# Tuning a minibinder against a Pontibacter anti-sigma factor antagonist

A histidine sits on a helix of this Pontibacter anti-sigma factor antagonist, between a leucine-rich patch and a few polar side chains. A 74-residue minibinder was modelled against that surface. All structures and binding outcomes here were computed, and none was measured.

Target sequence: MKQFDVTTEQLGEIAIVRLKGELDASTSPVADTAMSEALKSTSKAVLIDCSALTYISSAGLGAVLSTYHDCNHRSVQLFLYGLQPKIKSVLNILGLEKVIPIATTEKEALYAVNGKAL

Starting binder: QKMVVITVKKKQAEKVIDVLKPLAENGLIKLKRDEDGDVIIELPELLKEMLESFLRRNGIEPRDIIIRKKKESQ

Backbone model:
């Protein structure tokens, strides 16, 4: 049985959503709920921790892109970070790195959303 | 790379153009309107399923969408 887990952490006005496992059509409702709640709970940024994300399907990418659209609508920043090489390659092949903000590490994502290089 | 064409009925045109603007501006898709006012979306086939999911999540009804494969031209 595939396992997918989502945890959410609040860091001031920044929400961090940590994805673990495989994000596809069957697991996207769990991710959708977590990302939607994170967006409602923050005014500054939603960070998506992808370091334990091992697979993402087209439906999973649709969910992430929809979250990005919703964040923009509310003037909340979105960053993905920690993408494993295989998944980063998928995003690059699709060209999504041109649309969705991506950082390498959590520290870099936090610096970016705080608008400063520290 | 194989291309597909998605046509969205004109009643949804402004919503579709607004929602897809970041993708079009970054060169992932091409957007135009035909003579009837429908939105014509040209994209690589590999983006088709993601875009369908994205449009559905944004309230674009399946009955307002037509998908066709584009013949390769030289």
């Amino acid at each position: 049985m595939k396992q997918f887990d989502v945890t959410t952490e609040q860091l001031g006005e920044i929400a961090i959503v940590r994805l673990k496992g495989e994000l596809d059509a069957s697991t996207s409702p769990v991710a959708d709920t977590a990302m939607s709640e994170a967006l409602k709970s923050t005014s500054k940024a939603v960070l998506i921790d992808c370091s334990a994300l091992t697979y993402i399907s087209s439906a999973g990418l649709g969910a992430v892109l929809s979250t990005y659209h919703d964040c923009n609508h509310r003037s909340v920043q979105l960053f993905l970070y920690g993408l494993q090489p295989k998944i980063k390659s998928v995003l690059n092949i699709l060209g999504l790195e041109k649309v969705i903000p991506i950082a390498t590490t959590e520290k870099e994502a936090l610096y970016a959303v705080n608008g400063k290089a520290l | 790379q194989k291309m597909v064409v998605i046509t969205v009925k004109k009643k949804q045109a402004e919503k579709v153009i607004d929602v897809l603007k970041p993708l079009a501006e970054n060169g992932l898709i091409k957007l135009k309107r035909d003579e009837d006012g429908d939105v014509i979306i040209e994209l690589p086939e590999l983006l088709k399923e993601m875009l369908e999911s994205f449009l559905r999540r944004n309230g674009i009804e399946p009955r307002d969408i037509i998908i066709r494969k584009k013949k390769e031209s030289q």

On the binder's first helix, Val19 touched that histidine, target His69, while Leu23 met target Leu65 and Asn26 met target Lys98 and Val99. Binder Leu28, in a loop, lay against target Gly95, Leu96, Lys98 and Val99.

On the second helix, binder Leu46 and Leu47 covered target Leu94, and Met50 lay among target Ser58, Leu61, Leu65 and Leu96. Binder Phe54 spanned target Leu65, Ser66 and His69, and Arg57 formed a salt bridge with target Asp32.

Each round mutated the baseline, the best binder up to that point, and was compared with it.

## Round 1: p.Phe54His

The mutation p.Phe54His was predicted to be harmful. The new histidine hydrogen-bonded to target Ser66 and still touched Leu65, but lost the phenylalanine's contact with target His69. Polar bonds, including some gained elsewhere, apparently could not replace that packing.

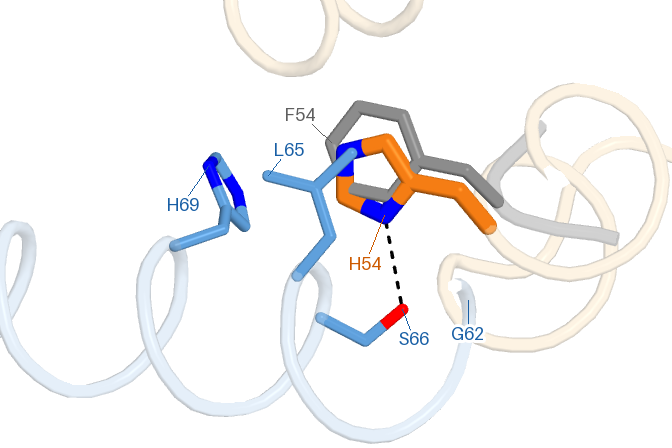
The p.Phe54His site, with the old side chain gray, the new one orange and target Gly62, Leu65, Ser66 and His69 blue. The close-ups each come from a single predicted structure, whose polar contacts are dashed; only those that persist from model to model count as bonds in the text.

## Round 2: p.Asn58Lys

With p.Asn58Lys, the design was expected to be a stronger binder, and it became the baseline. The asparagine, on the second helix, had only grazed target Ser66 and His69. Lysine packed against and hydrogen-bonded to both, and formed a salt bridge with target Asp70. Its reach and positive charge probably suited this polar edge.

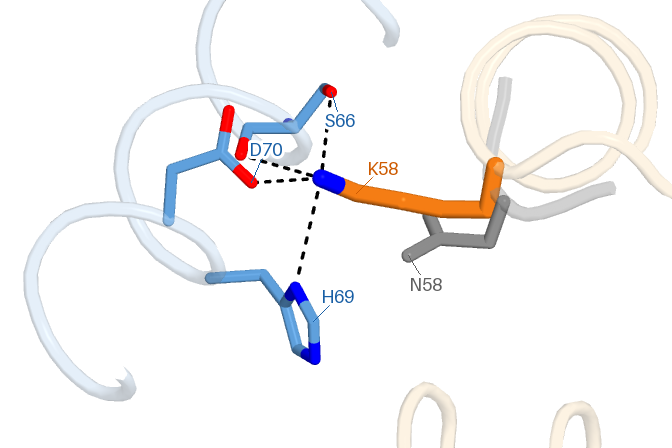
Binder p.Asn58Lys beside target Ser66, His69 and Asp70.

## Round 3: p.Glu49Ala

The calculation found p.Glu49Ala neutral, and the baseline stood. Both side chains merely brushed target Ser58 from the second helix, so the glutamate seemed to contribute little.

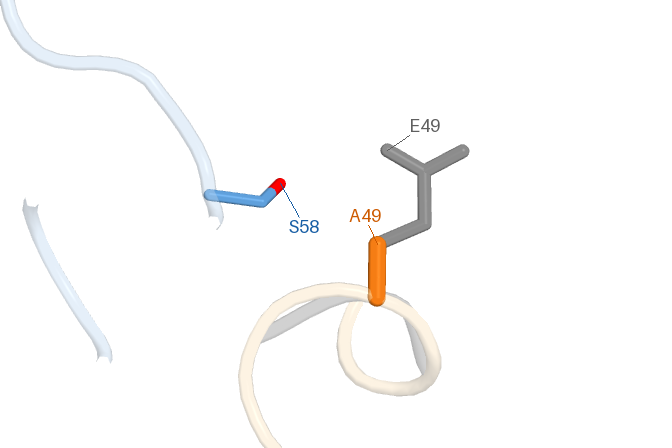
Binder p.Glu49Ala near target Ser58.

## Round 4: p.Leu47Val

The p.Leu47Val variant scored below the baseline. Valine still touched target Leu94, but binder Leu28 lost target Leu96, while binder Leu46 picked up target Ile93. The shorter, β-branched side chain may have shifted the packing, and it also suits a helix less well.

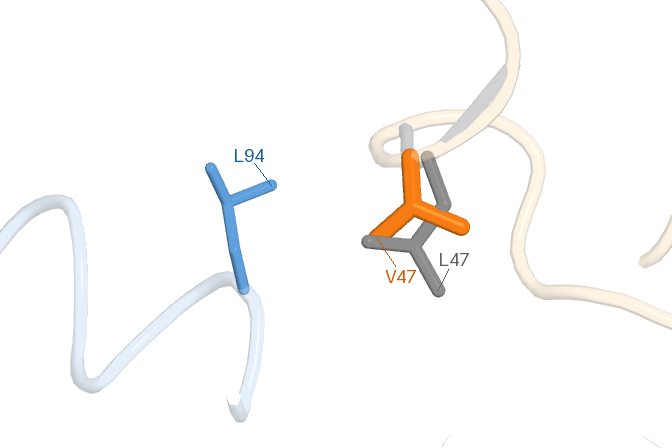
Binder p.Leu47Val with target Leu94.

## Round 5: p.Asp18Pro

The calculation disfavored p.Asp18Pro. The aspartate had skimmed target His69, and proline made no lasting contact. Binder Leu23 moved from target Leu65 to Val99, and binder Lys58 lost its hydrogen bond to the backbone of target Ser66. Lacking an amide hydrogen, proline may have distorted the first helix.

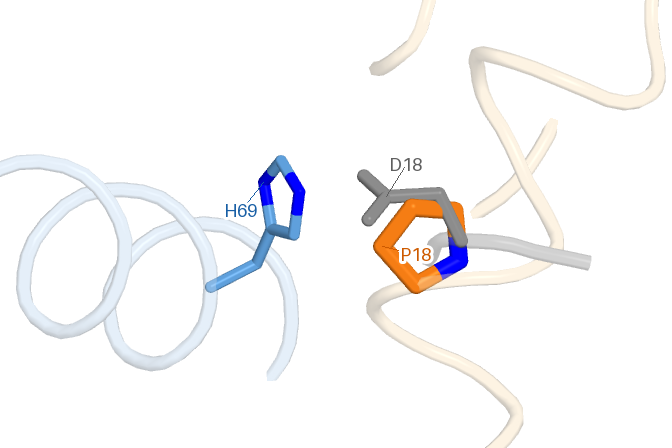
Binder p.Asp18Pro near target His69.

## Round 6: p.Phe54Trp

The prediction for p.Phe54Trp was deleterious. Tryptophan kept target Leu65 and Ser66 but, like histidine, missed His69, and binder Leu23 again traded target Leu65 for Val99. The double ring was probably an awkward fit.

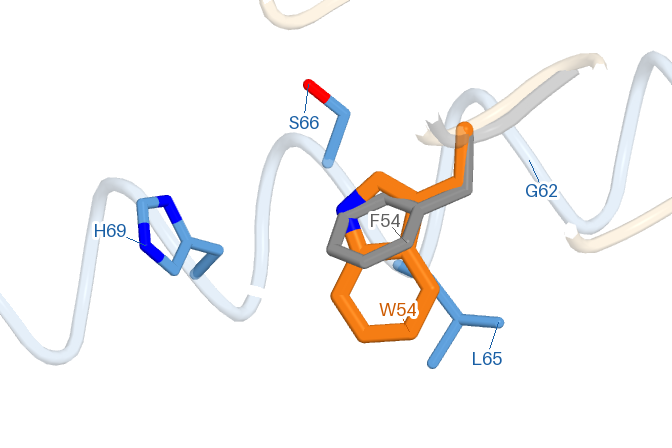
Binder p.Phe54Trp among target Gly62, Leu65, Ser66 and His69.

## Round 7: p.Pro22Ala, p.Glu49Asp and p.Phe54Leu

Together, p.Pro22Ala, p.Glu49Asp and p.Phe54Leu were expected to give a much weaker binder. Binder positions 22 and 49 stayed at the fringe of the interface. Leu54 failed to reach target His69, and binder Met50 lost target Ser58. The missing histidine contact echoed earlier rounds, though no single mutation could be blamed.

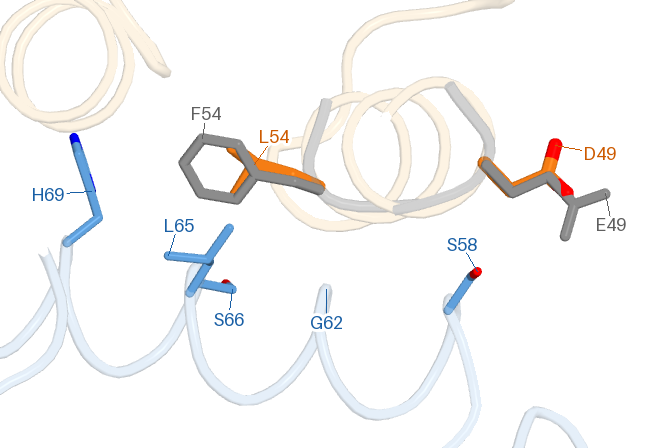
Binder p.Phe54Leu and p.Glu49Asp with target Ser58, Leu65, Ser66 and His69.

## Round 8: p.Leu23Glu

The p.Leu23Glu design scored far below the baseline. Glutamate kept the leucine's contact with target Leu65, added Val99 and hydrogen-bonded to His69. Meanwhile binder Lys58 lost its own bond to that histidine, and binder Leu28 lost target Leu96. Stripping water from a carboxylate among hydrophobic residues was the likely cost.

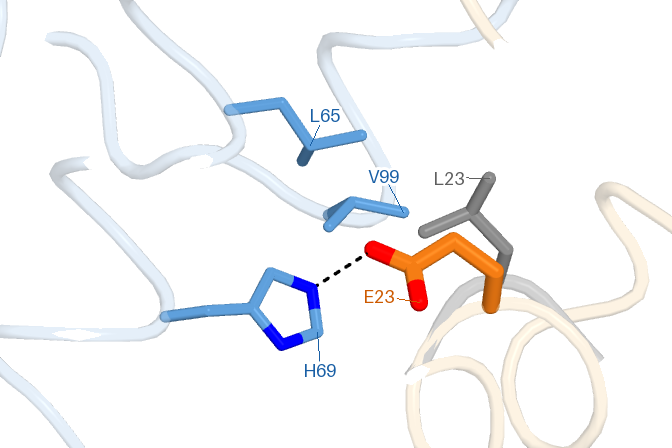
Binder p.Leu23Glu beside target Leu65, His69 and Val99.

## Round 9: p.Val19Thr, p.Phe54Ala and p.Lys58Tyr

The combination of p.Val19Thr, p.Phe54Ala and p.Lys58Tyr was predicted to be very harmful. All three original residues had contacted target His69. The binder now settled in a different pose, where their replacements only grazed target Ile93. Removing the contacts around the histidine all at once plausibly unseated it.

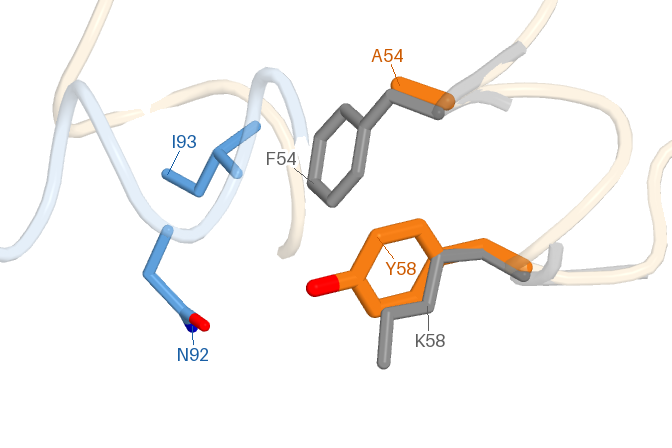
Binder p.Lys58Tyr and p.Phe54Ala near target Asn92 and Ile93, with the old binder laid onto the new pose.

## Round 10: p.Pro22Ile

The calculation favored p.Pro22Ile, which joined the baseline. Proline had hardly reached target Val99, whereas isoleucine packed against both Val99 and Tyr68. Binder Val19 also gained target Leu65 and Tyr68, although binder Met50 lost target Ser58. The larger hydrophobic side chain probably filled spare room, and removing proline may have steadied the first helix.

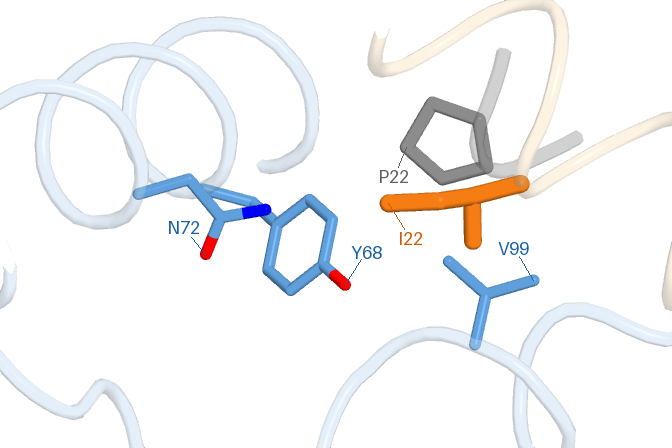
Binder p.Pro22Ile with target Tyr68, Asn72 and Val99.

## Round 11: p.Lys15Met, p.Val16Leu and p.Leu47Lys

A design carrying p.Lys15Met, p.Val16Leu and p.Leu47Lys was expected to be a weaker binder. On the first helix, Met15 kept a backbone hydrogen bond to target His69, and Leu16 touched it more fully than valine had. Lys47 still met target Leu94, but binder Val19 and Met50 both lost target Leu65. A charge beside the hydrophobic patch was one possible cause, though it was not tested alone.

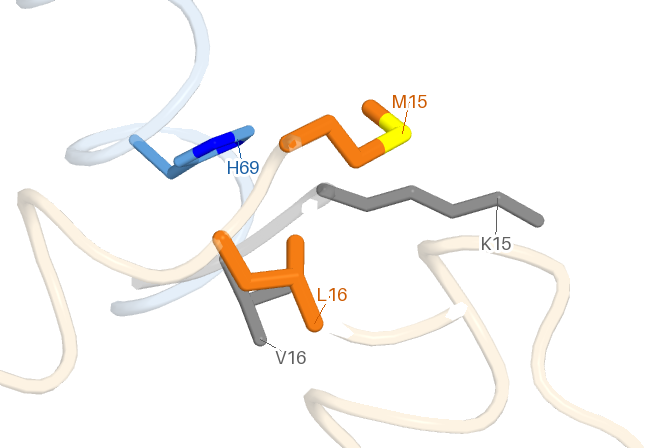
Binder p.Lys15Met and p.Val16Leu near target His69.

## Round 12: p.Leu46Ala

Trimming the second helix with p.Leu46Ala was predicted to be harmless, though it offered no gain and was not kept. Alanine gave up most of the contact with target Leu94, suggesting that binder Leu47 covered that residue well enough.

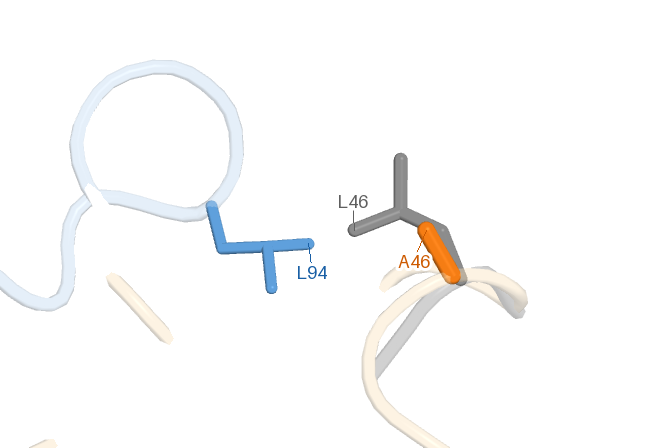
Binder p.Leu46Ala with target Leu94.

## Round 13: p.Met50Gly, p.Phe54Ser and p.Lys58Gln

The calculation strongly disfavored p.Met50Gly, p.Phe54Ser and p.Lys58Gln in combination, and could not place the binder reliably. The original residues had formed a stripe along the second helix, running from target Leu61 and Leu96 to Asp70. Losing hydrophobic bulk and a positive charge together presumably left too little to anchor it.

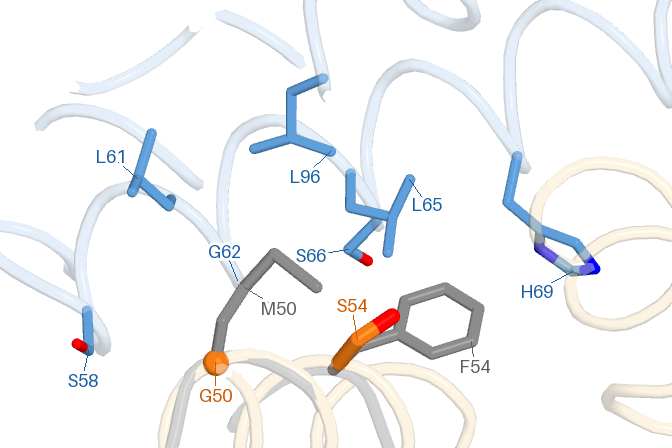
Binder p.Met50Gly and p.Phe54Ser, laid onto the earlier pose, with target Leu61, Leu65, Ser66, His69 and Leu96.

## Round 14: p.Leu28His

In the binder's loop, p.Leu28His was predicted to be strongly deleterious. Histidine hydrogen-bonded to the backbone of target Gly95 but gave up the leucine's contacts with target Leu96 and Val99. Binder Leu23 also lost target Leu65. A polar ring seemed a poor match for this hydrophobic corner.

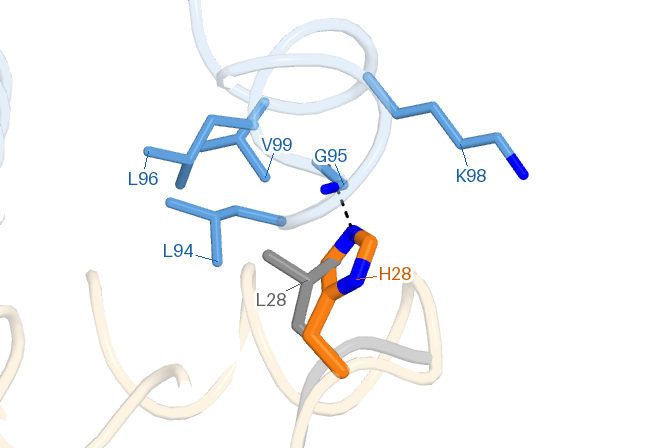
Binder p.Leu28His beside target Gly95, Leu96 and Val99.

## Round 15: p.Leu46Phe

The p.Leu46Phe variant scored below the baseline. The ring still lay on target Leu94, but binder Met50 shifted from target Leu65 to Ser58. Since alanine had been tolerated here, extra bulk probably disturbed the neighboring packing.

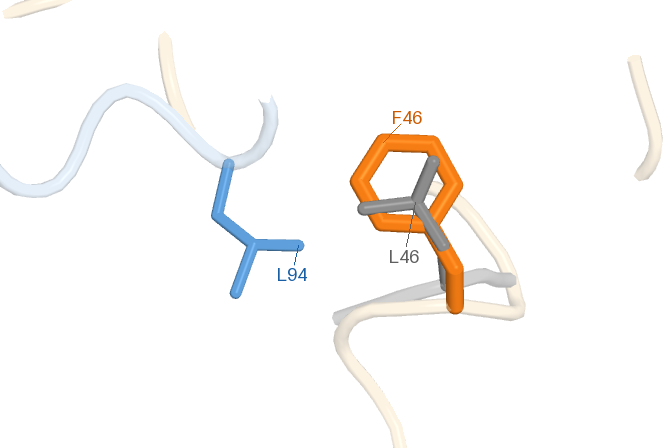
Binder p.Leu46Phe with target Leu94.

## Round 16: p.Leu28Ile, p.Asp36Asn and p.Phe54Tyr

Combined, p.Leu28Ile, p.Asp36Asn and p.Phe54Tyr were predicted to be beneficial, and all three entered the baseline. Ile28 held target Gly95 and Leu96 but not Val99, and loop position 36 remained out of contact. Tyr54 kept target Leu65, Ser66 and His69 and added a hydrogen bond to His69, while a few hydrogen bonds disappeared elsewhere. A hydroxyl on a ring that already fitted was a plausible explanation, but no variant isolated it.

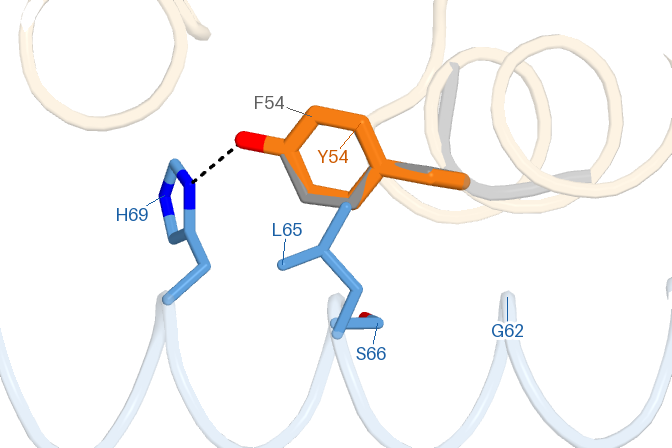
Binder p.Phe54Tyr among target Gly62, Leu65, Ser66 and His69.

## The resulting design

The best design carried p.Pro22Ile, p.Leu28Ile, p.Asp36Asn, p.Phe54Tyr and p.Asn58Lys. It was expected to be a far stronger binder than the start, and its interface was modelled with confidence.

Final binder: QKMVVITVKKKQAEKVIDVLKILAENGIIKLKRDENGDVIIELPELLKEMLESYLRRKGIEPRDIIIRKKKESQ

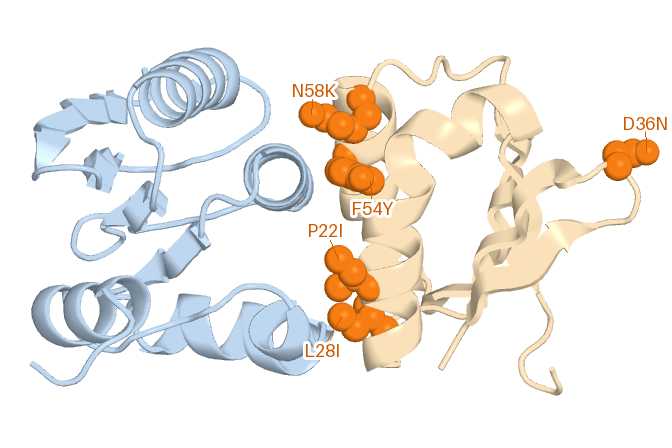
The final complex, with the target pale blue, the binder pale orange and side chains that differ from the start as orange spheres.

## What this target wants

The predictions favored a hydrophobic center with a polar rim. Binder Val19, Ile22, Leu23 and Met50 covered target Leu61, Leu65, Tyr68, Leu96 and Val99. Beside them, position 28 suited leucine or isoleucine against target Gly95 and Leu96, and position 47 did best with leucine against target Leu94.

At binder position 54, the calculation preferred phenylalanine or tyrosine, the only residues tried that were seen to span target Leu65, Ser66 and His69. At the rim it favored lysine at 58, reaching target Asp70, while binder Arg57, never varied, paired with target Asp32. Binder positions 46 and 49 tolerated alanine.

The predictions argued against glutamate at binder position 23, histidine at 28, valine at 47, phenylalanine at 46 and proline in the first helix. They also disfavored stripping several anchors at once. New hydrogen bonds did not make up for polar side chains placed on the target's hydrophobic patch.